Designing a Minibinder for the Peroxide-Responsive Repressor PerR

The surface this binder covers on PerR, the peroxide-responsive repressor from Actinomycetes, is mostly helical, with loops alongside. It carries several arginines among small, aromatic and acidic side chains.

The target sequence is: MSGQGHEHQHVAAAGPGPETDPVDPVEAALDRLRAGGHRVTEARRAVLEVLATGEGHPSADELSARVQDRHPGIHRATIYRTVDRLTILGVVTHVHIGGGATAYHLAPGEPSREHLHAICSSCGRIIDLPGDLLDPVTTWLATAADFTLAPAHVALSGVCGTCRA

The starting design, a helical minibinder of 66 residues, is: SYDPLLRDPEARRIIRDRMAREFARRNGIDDEAEAKAEADDTMDDYQQEKEDPEDFADLMRAVLAQ

Here is the predicted structure of the unmutated complex.
Amino acid sequence: MSGQGHEHQHVAAAGPGPETDPVDPVEAALDRLRAGGHRVTEARRAVLEVLATGEGHPSADELSARVQDRHPGIHRATIYRTVDRLTILGVVTHVHIGGGATAYHLAPGEPSREHLHAICSSCGRIIDLPGDLLDPVTTWLATAADFTLAPAHVALSGVCGTCRA
Amino acid sequence: SYDPLLRDPEARRIIRDRMAREFARRNGIDDEAEAKAEADDTMDDYQQEKEDPEDFADLMRAVLAQ
């Protein structure tokens, strides 16, 4: 009787997972605009391209400058109105980073998947966290205090490791 | 369409001046020449169809209410 003793399947991961088309974040955002019945204009596409392909969470001024670098024929006031409209339409969202400043990013594809943000008060670094980390706080407020938290308006402030040194 | 209005030089001048005041109020542009240049640029972007006409119409409602 051979002992095959320890055979747990360790195994291994299977071969390549099912592949799928990777979601193109620009096209996904444009599809959300189209699904809401909204036009894809040159200015709207330009803003979404910068947010989908750039790094970080730009301020309105940084976003405007990046859009103009790629699309010099679109002027600053048009970009600001476009960002404001895309935010009203729910395709873009923002995080308040203190001092009246606002940083922008693409909204998640499903509203229930809003992220939390932690912001370094010293250097402005923004860390994205899963929004469900607030669930215990939301539950406590609802049950103990009869208070409905609006998680999309919660921002966490602290100091990152680099700045803490 | 606002295009015929923006092609009339007298109307365009009045709109530019009012739009510059909106930009000073909304965006904090203190320099009058800069605000007027931004207004001209905005009207050009509209005429070149670079933004949704309803976004421009919202701005024009505020401009025309002055």
């Amino acid at each position: 009787m051979s002992g095959q003793g320890h055979e747990h399947q360790h195994v291994a991961a299977a071969g390549p997972g099912p592949e799928t088309d990777p979601v193109d974040p620009v096209e996904a955002a444009l599809d959300r605009l189209r699904a809401g019945g909204h036009r894809v204009t040159e200015a709207r596409r330009a803003v979404l391209e910068v947010l989908a392909t750039g790094e970080g969470h730009p301020s309105a001024d940084e976003l405007s400058a990046r859009v103009q670098d790629r699309h010099p024929g679109i002027h600053r006031a048009t970009i600001y109105r476009t960002v404001d409209r895309l935010t009203i339409l729910g395709v873009v969202t923002h995080v308040h980073i203190g001092g009246g400043a606002t940083a922008y990013h693409l909204a998640p594809g499903e509203p229930s998947r809003e992220h939390l943000h932690a912001i370094c008060s010293s250097c402005g670094r923004i860390i994205d966290l899963p929004g469900d980390l607030l669930d215990p706080v939301t539950t406590w407020l609802a049950t103990a205090a009869d208070f409905t938290l609006a998680p999309a308006h919660v921002a966490l402030s602290g100091v990152c490791g680099t700045c803490r040194a | 369409s606002y295009d015929p209005l923006l092609r009339d030089p007298e109307a365009r001048r009045i709109i530019r001046d009012r739009m510059a005041r909106e930009f000073a109020r909304r965006n904090g542009i203190d320099d009058e020449a800069e605000a007027k240049a931004e207004a001209d640029d905005t009207m050009d972007d509209y005429q070149q169809e670079k933004e949704d006409p309803e976004d421009f119409a919202d701005l024009m409602r505020a401009v025309l209410a002055q």

Every structure here is a model, and every effect on binding is computed from such models rather than measured. Each mutant is compared with the incumbent, the best design so far, beginning with the starting design.

1. Does E51S leave the binder holding the target better or worse than the incumbent? Result: Worse, by prediction. E51, in the loop between binder helices 3 and 4, rests against target T78 and forms a salt bridge with target R81. With serine, the binder cannot be placed reliably. A short, uncharged side chain is probably a poor substitute for that ion pair.

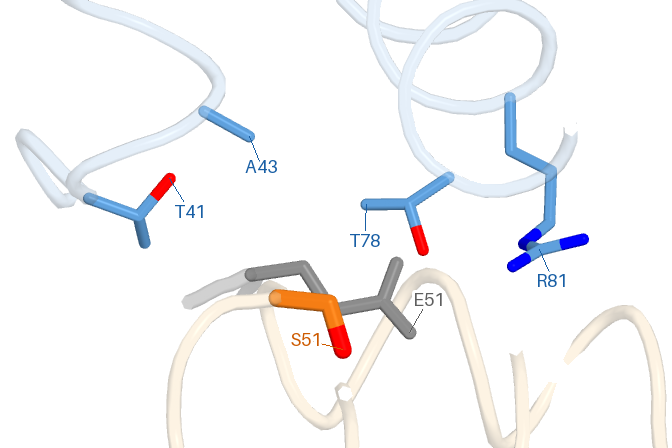
E51S near target T41, A43, T78 and R81, with the old side chain gray, the new one orange and target residues blue. Each close-up shows one of several predicted models, with close polar atoms joined by dashes; a bond that most other predictions lack is treated as absent in the text.

2. Is the K50M mutant a weaker or stronger partner for the target? Result: Far weaker, the modelling suggests. Loop residue K50 touches target E42 and G73 and hydrogen-bonds to the backbones of target A43 and G73. The mutant has no dependable docked position. Methionine offers similar length without the amino group, so lysine's charged tip may be what matters.

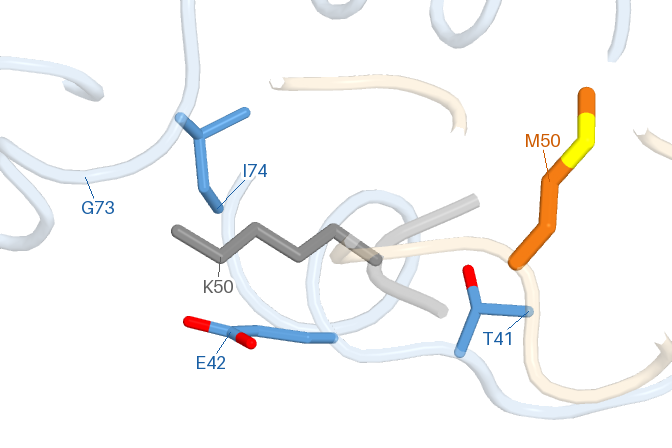
K50M, laid onto the incumbent's pose, near target T41, E42, G73 and I74.

3. Does D41K do anything to binding at all? Result: Not really; it is predicted to be about neutral. On binder helix 3, either side chain lies against target H75. Elsewhere, binder I29 gains contact with target A77, while binder E38 loses its salt bridge with target R76 and binder D45 lets go of target H75. The gains and losses may cancel, and D41 stays.

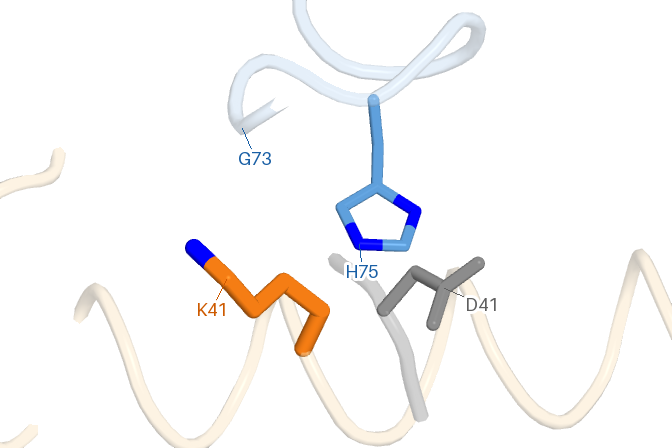
D41K beside target G73 and H75.

4. With D52L, does the binder hold the target better or worse? Result: Far worse, as computed. D52, in the binder loop before helix 4, sits against target R44 and forms a salt bridge with it. The leucine mutant yields no trustworthy arrangement of the complex. Leucine branches much as aspartate does, but its hydrocarbon tip cannot balance an arginine's charge, a likely cause of the drop.

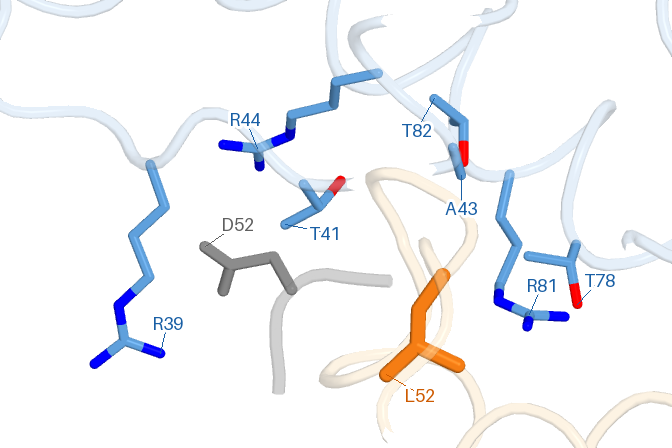
D52L, laid onto the incumbent's pose, among target residues including R39, R44 and R81.

5. Does E34D make a weaker or stronger partner? Result: Neither, in the prediction. E34, on binder helix 3, forms a salt bridge with target R76. Aspartate, a carbon shorter, keeps the charge but makes no lasting contact. A salt bridge can evidently appear in a model and contribute little. The incumbent keeps E34.

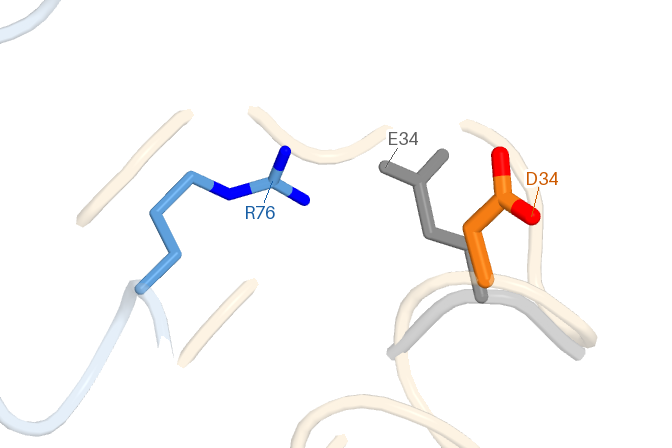
E34D beside target R76.

6. Does D52Q have any effect on binding? Result: Yes, it is predicted to weaken it greatly. The salt bridge from binder D52 to target R44 is no longer possible, and the binder's placement becomes uncertain. Glutamine is polar and can hydrogen-bond, yet like leucine it fares very poorly. This loop position seems to need the negative charge, aspartate's compact size, or both.

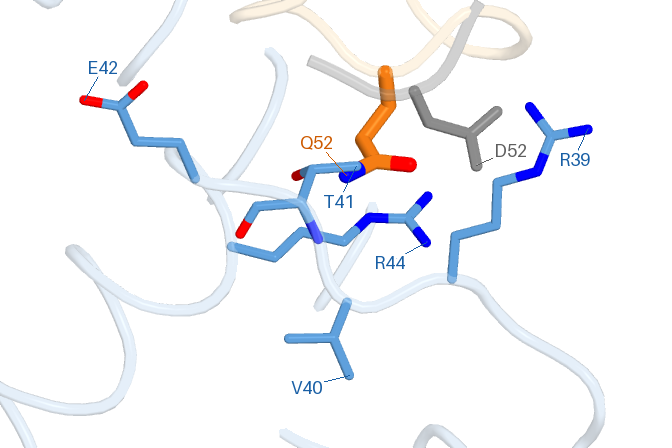
D52Q, laid onto the incumbent's pose, near target R39, V40, T41, E42 and R44.

7. Does N27Y leave binding better or worse? Result: Better, by prediction. N27, on binder helix 2, touches only target Y80. Tyrosine keeps that contact, lies against target R81 and hydrogen-bonds to target D84. Other contacts shift too, with binder I29 meeting target A77 and binder D45 leaving target H75. The gain plausibly comes from a broad ring that covers more surface and carries a hydroxyl out to the carboxylate. Y27 is carried forward.

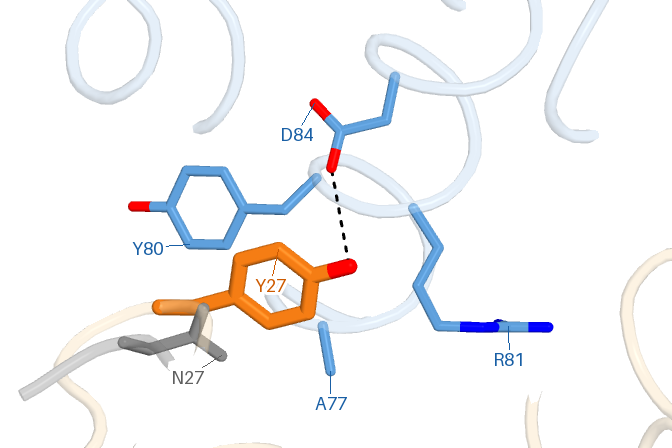
N27Y among target A77, Y80, R81 and D84.

8. Is the P53E mutant a weaker or stronger partner? Result: Weaker, as modelled. P53, at the start of binder helix 4, rests against target R39. You might expect glutamate to pair with that arginine, but it finds no stable partner. Binder I29 also loses touch with target R76 and A77, although binder E38 regains its salt bridge with target R76. The lost packing may outweigh the polar gains.

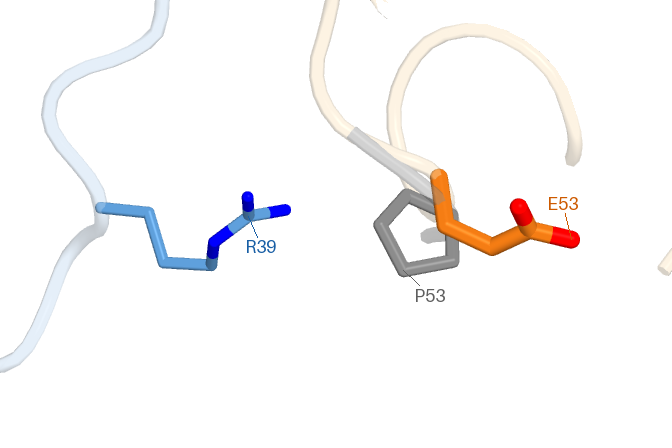
P53E beside target R39.

9. Does E54Q change binding at all? Result: Yes, computed binding is far weaker. E54, on binder helix 4, only grazes target R85, and glutamine only brushes target H38. Elsewhere, the hydrogen bonds from binder Y27 to target D84 and from binder E38 to the backbone of target R76 disappear. The local contacts do not explain so large a drop, though longer-range attraction to the target's arginines could contribute.

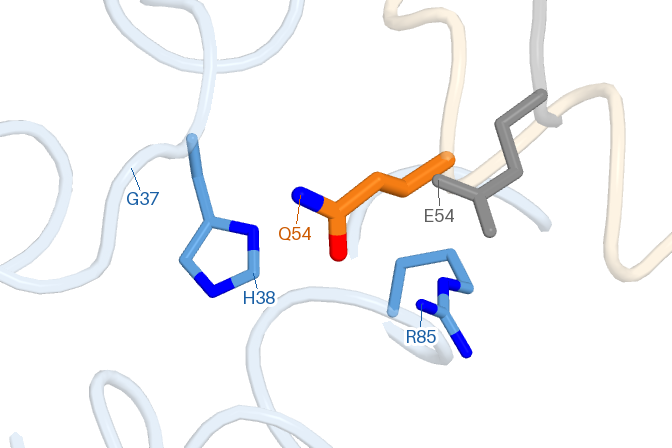
E54Q near target G37, H38 and R85.

10. Is binding better or worse with R26K? Result: Better, the prediction says. R26, on binder helix 2, has no persistent contact with the target, whereas lysine forms a salt bridge with target D84. New backbone hydrogen bonds also link binder E51 to target R39 and binder D55 to target R81. Since the charge is unchanged, lysine's length and smaller tip presumably fit better. K26 joins the incumbent.

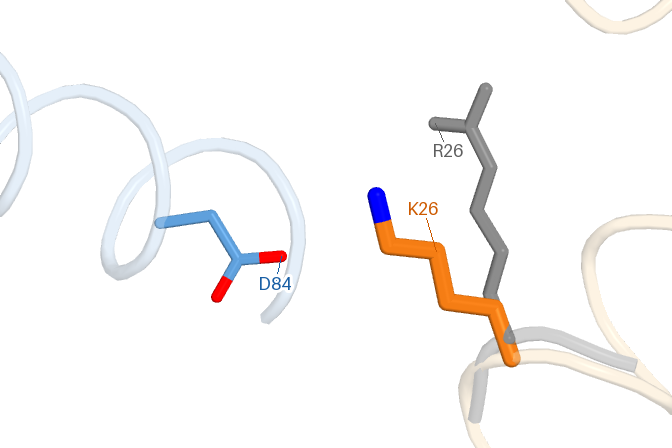
R26K beside target D84.

11. Does D55E give the target a weaker or stronger partner? Result: Weaker, by computation. D55, on binder helix 4, forms salt bridges with target R44 and R85 and a backbone hydrogen bond with target R81. Glutamate pairs with target R44 and R81, giving up R85 and the hydrogen bond. The extra carbon seems to put the same charge in a less useful place.

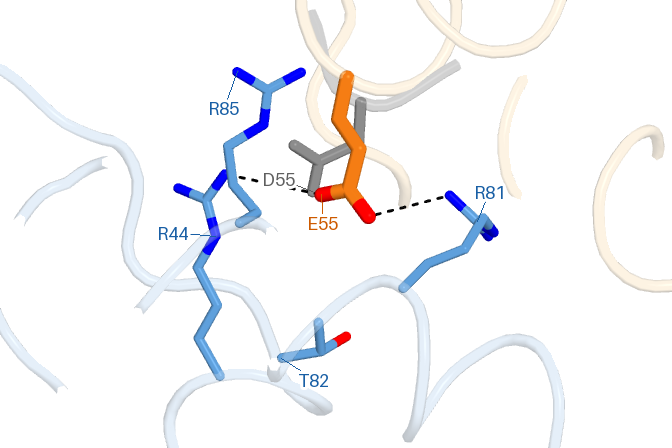
D55E among target R44, R81, T82 and R85.

12. Does D41N do anything to binding? Result: Yes, it is predicted to strengthen it. In this incumbent, binder D41 touches and hydrogen-bonds to target H75, and asparagine does the same, so the direct contacts do not explain the gain. It may come from elsewhere: binder F23 now meets target R81, binder Y27 settles against target D84, and binder E38 hydrogen-bonds to the backbone of target R76. N41 is carried forward.

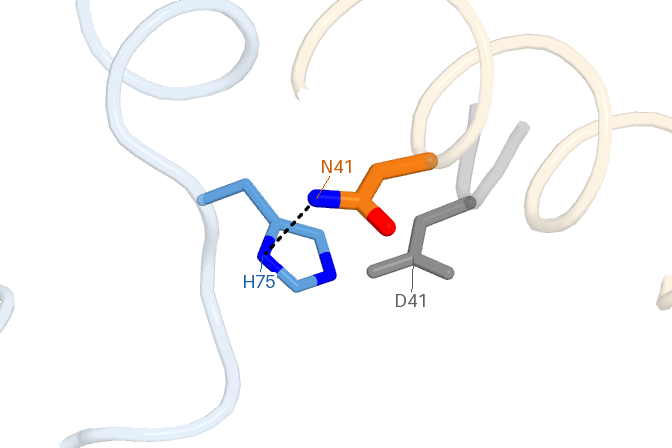
D41N beside target H75.

13. Does D55S leave the binder holding on better or worse? Result: Worse, as modelled. Serine hydrogen-bonds to target R81 but cannot replace the salt bridges from binder D55 to target R44 and R85. Binder F23 also parts from target R81, and binder P53 from target R39. Taken with D55E, this suggests that both charge and length matter here.

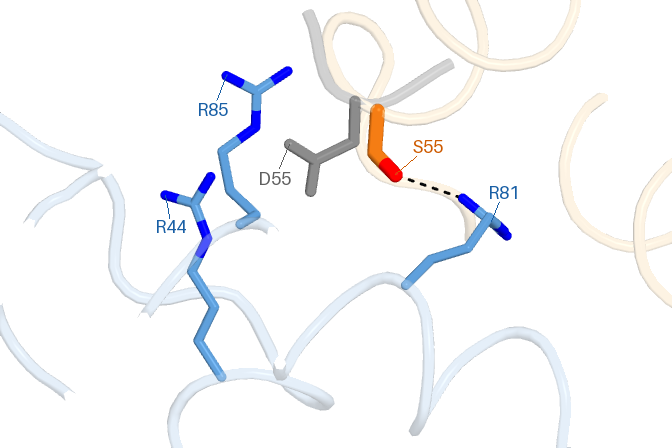
D55S among target R44, R81 and R85.

14. Is the F23S mutant a weaker or stronger partner? Result: Far weaker, by prediction. The ring of F23, on binder helix 2, lies against target A77 and R81, while serine makes no sustained contact. Nearby binder residues Y27 and I29 lose packing too, and new contacts from binder D45 and K50 do not make up for it. The ring probably anchors a cluster of nonpolar contacts.

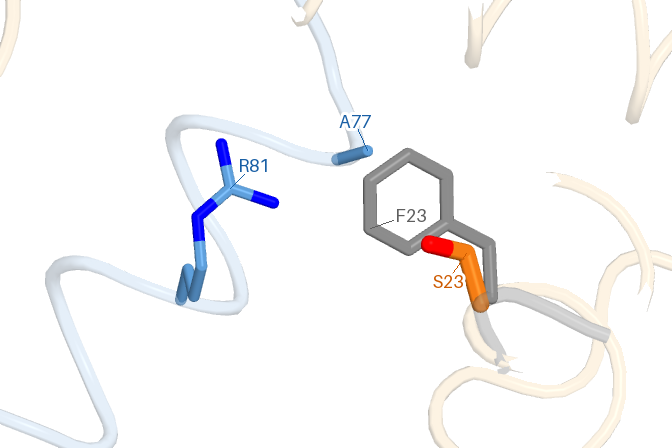
F23S beside target A77 and R81.

15. Does E51A affect binding at all? Result: Yes, predicted binding weakens. Alanine in the binder loop loses the salt bridge to target R81 and finds nothing in its place. The backbone hydrogen bond between binder D55 and that arginine goes too. As with serine earlier, the likely problem is the missing carboxylate.

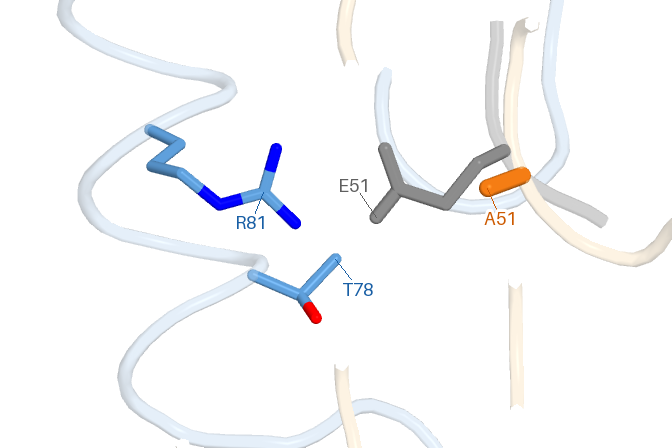
E51A beside target T78 and R81.

16. Now that the incumbent carries K26 and N41, does P53E leave binding better or worse? Result: Neither; computed binding looks about equal. Binder position 53 again loses its contact with target R39, but this time the rest of the interface holds. The earlier penalty may therefore have owed more to the accompanying shifts than to the proline's own contact. P53 stays.

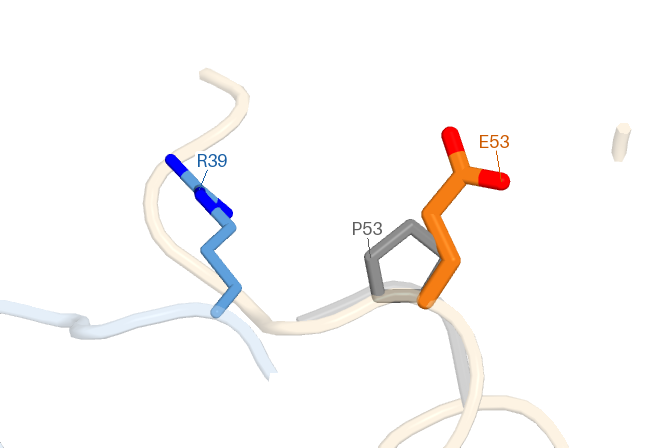
P53E next to target R39.

17. Does L59H make a weaker or stronger partner? Result: Far weaker, the modelling indicates. L59, on binder helix 4, leans on target R81, and so does histidine. However, binder I29 loses target A77, binder P53 loses target R39, and binder D55 loses its backbone hydrogen bond with target R81. A flat, polar ring may suit the arginine's hydrocarbon stem less well than leucine does, unsettling the wider fit.

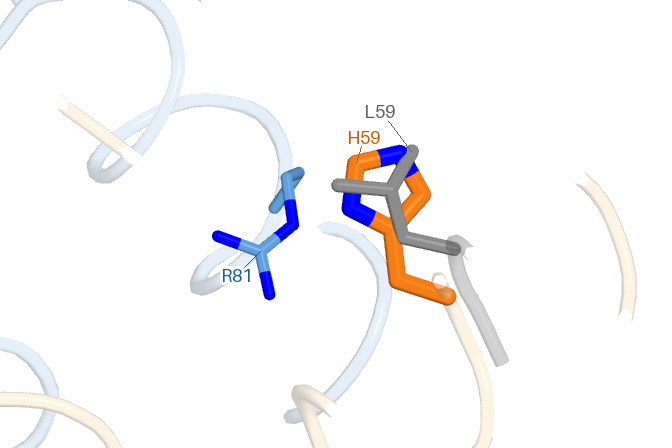
L59H beside target R81.

18. Does E38V make any difference to binding? Result: Yes, it is computed to weaken it. E38, on binder helix 3, lies against target R76 and A77 and hydrogen-bonds to their backbone. Valine touches only target H75, and the packing of binder F23, Y27 and I29 rearranges. Its short, nonpolar side chain cannot accept hydrogen bonds from backbone amides, which probably accounts for the loss.

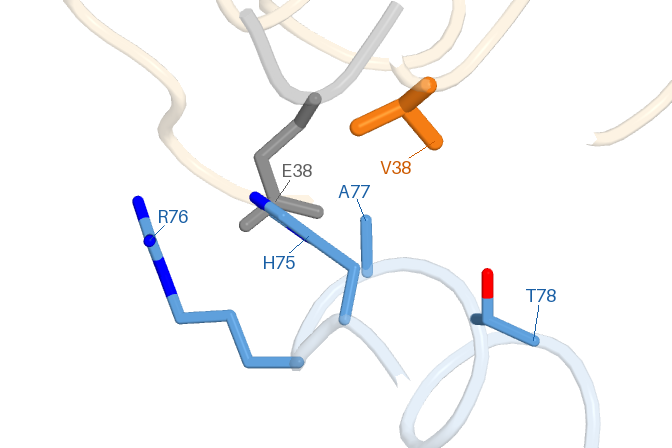
E38V near target H75, R76, A77 and T78.

19. Is binding better or worse with N41I? Result: Worse, by prediction. Isoleucine keeps the contact that binder N41 makes with target H75 but loses the hydrogen bond, which may be the cost. That bond cannot be the whole story, since aspartate also makes it, and lysine roughly matches aspartate in the starting design. A small, neutral, polar side chain seems to fit best.

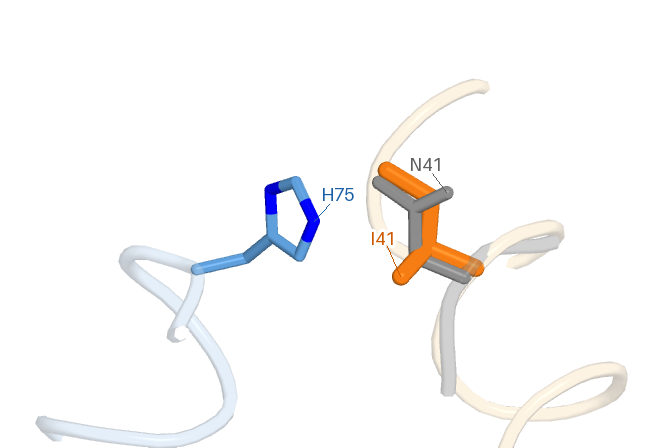
N41I beside target H75.

The best design overall is mutant 12, which carries R26K, N27Y and D41N. Its interface is modelled with confidence, and it is predicted to bind far better than the starting design.

Its sequence is: SYDPLLRDPEARRIIRDRMAREFARKYGIDDEAEAKAEADNTMDDYQQEKEDPEDFADLMRAVLAQ

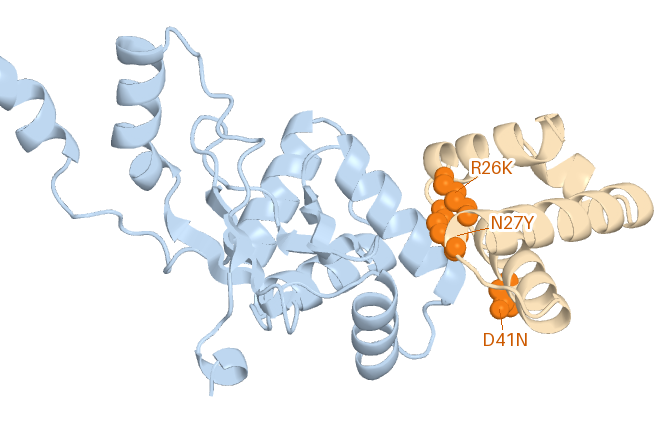
The whole final complex, with the target pale blue, the binder pale orange and the side chains from R26K, N27Y and D41N as orange spheres.

So what does this target want from a binder? The predictions favor well-placed acids facing its arginines: binder E51 for target R81, binder D52 for target R44, and the short binder D55 between target R44 and R85. They favor aromatic or nonpolar bulk at binder F23, Y27 and L59, covering target A77, Y80 and R81. They also favor specific polar partners, with binder K26 and Y27 engaging target D84, binder E38 meeting the backbone of target R76 and A77, and binder N41 beside target H75.

Binder position 34 tolerates a shorter acid, and position 53 tolerates glutamate in only one of the backgrounds tried. For predicted binding, avoid neutralizing the binder's acids at 38, 51, 52, 54 and 55, even though E54 hardly reaches the target. Avoid also lengthening its D55, exchanging its K50 for methionine, or trading its F23 or L59 for polar residues such as serine and histidine.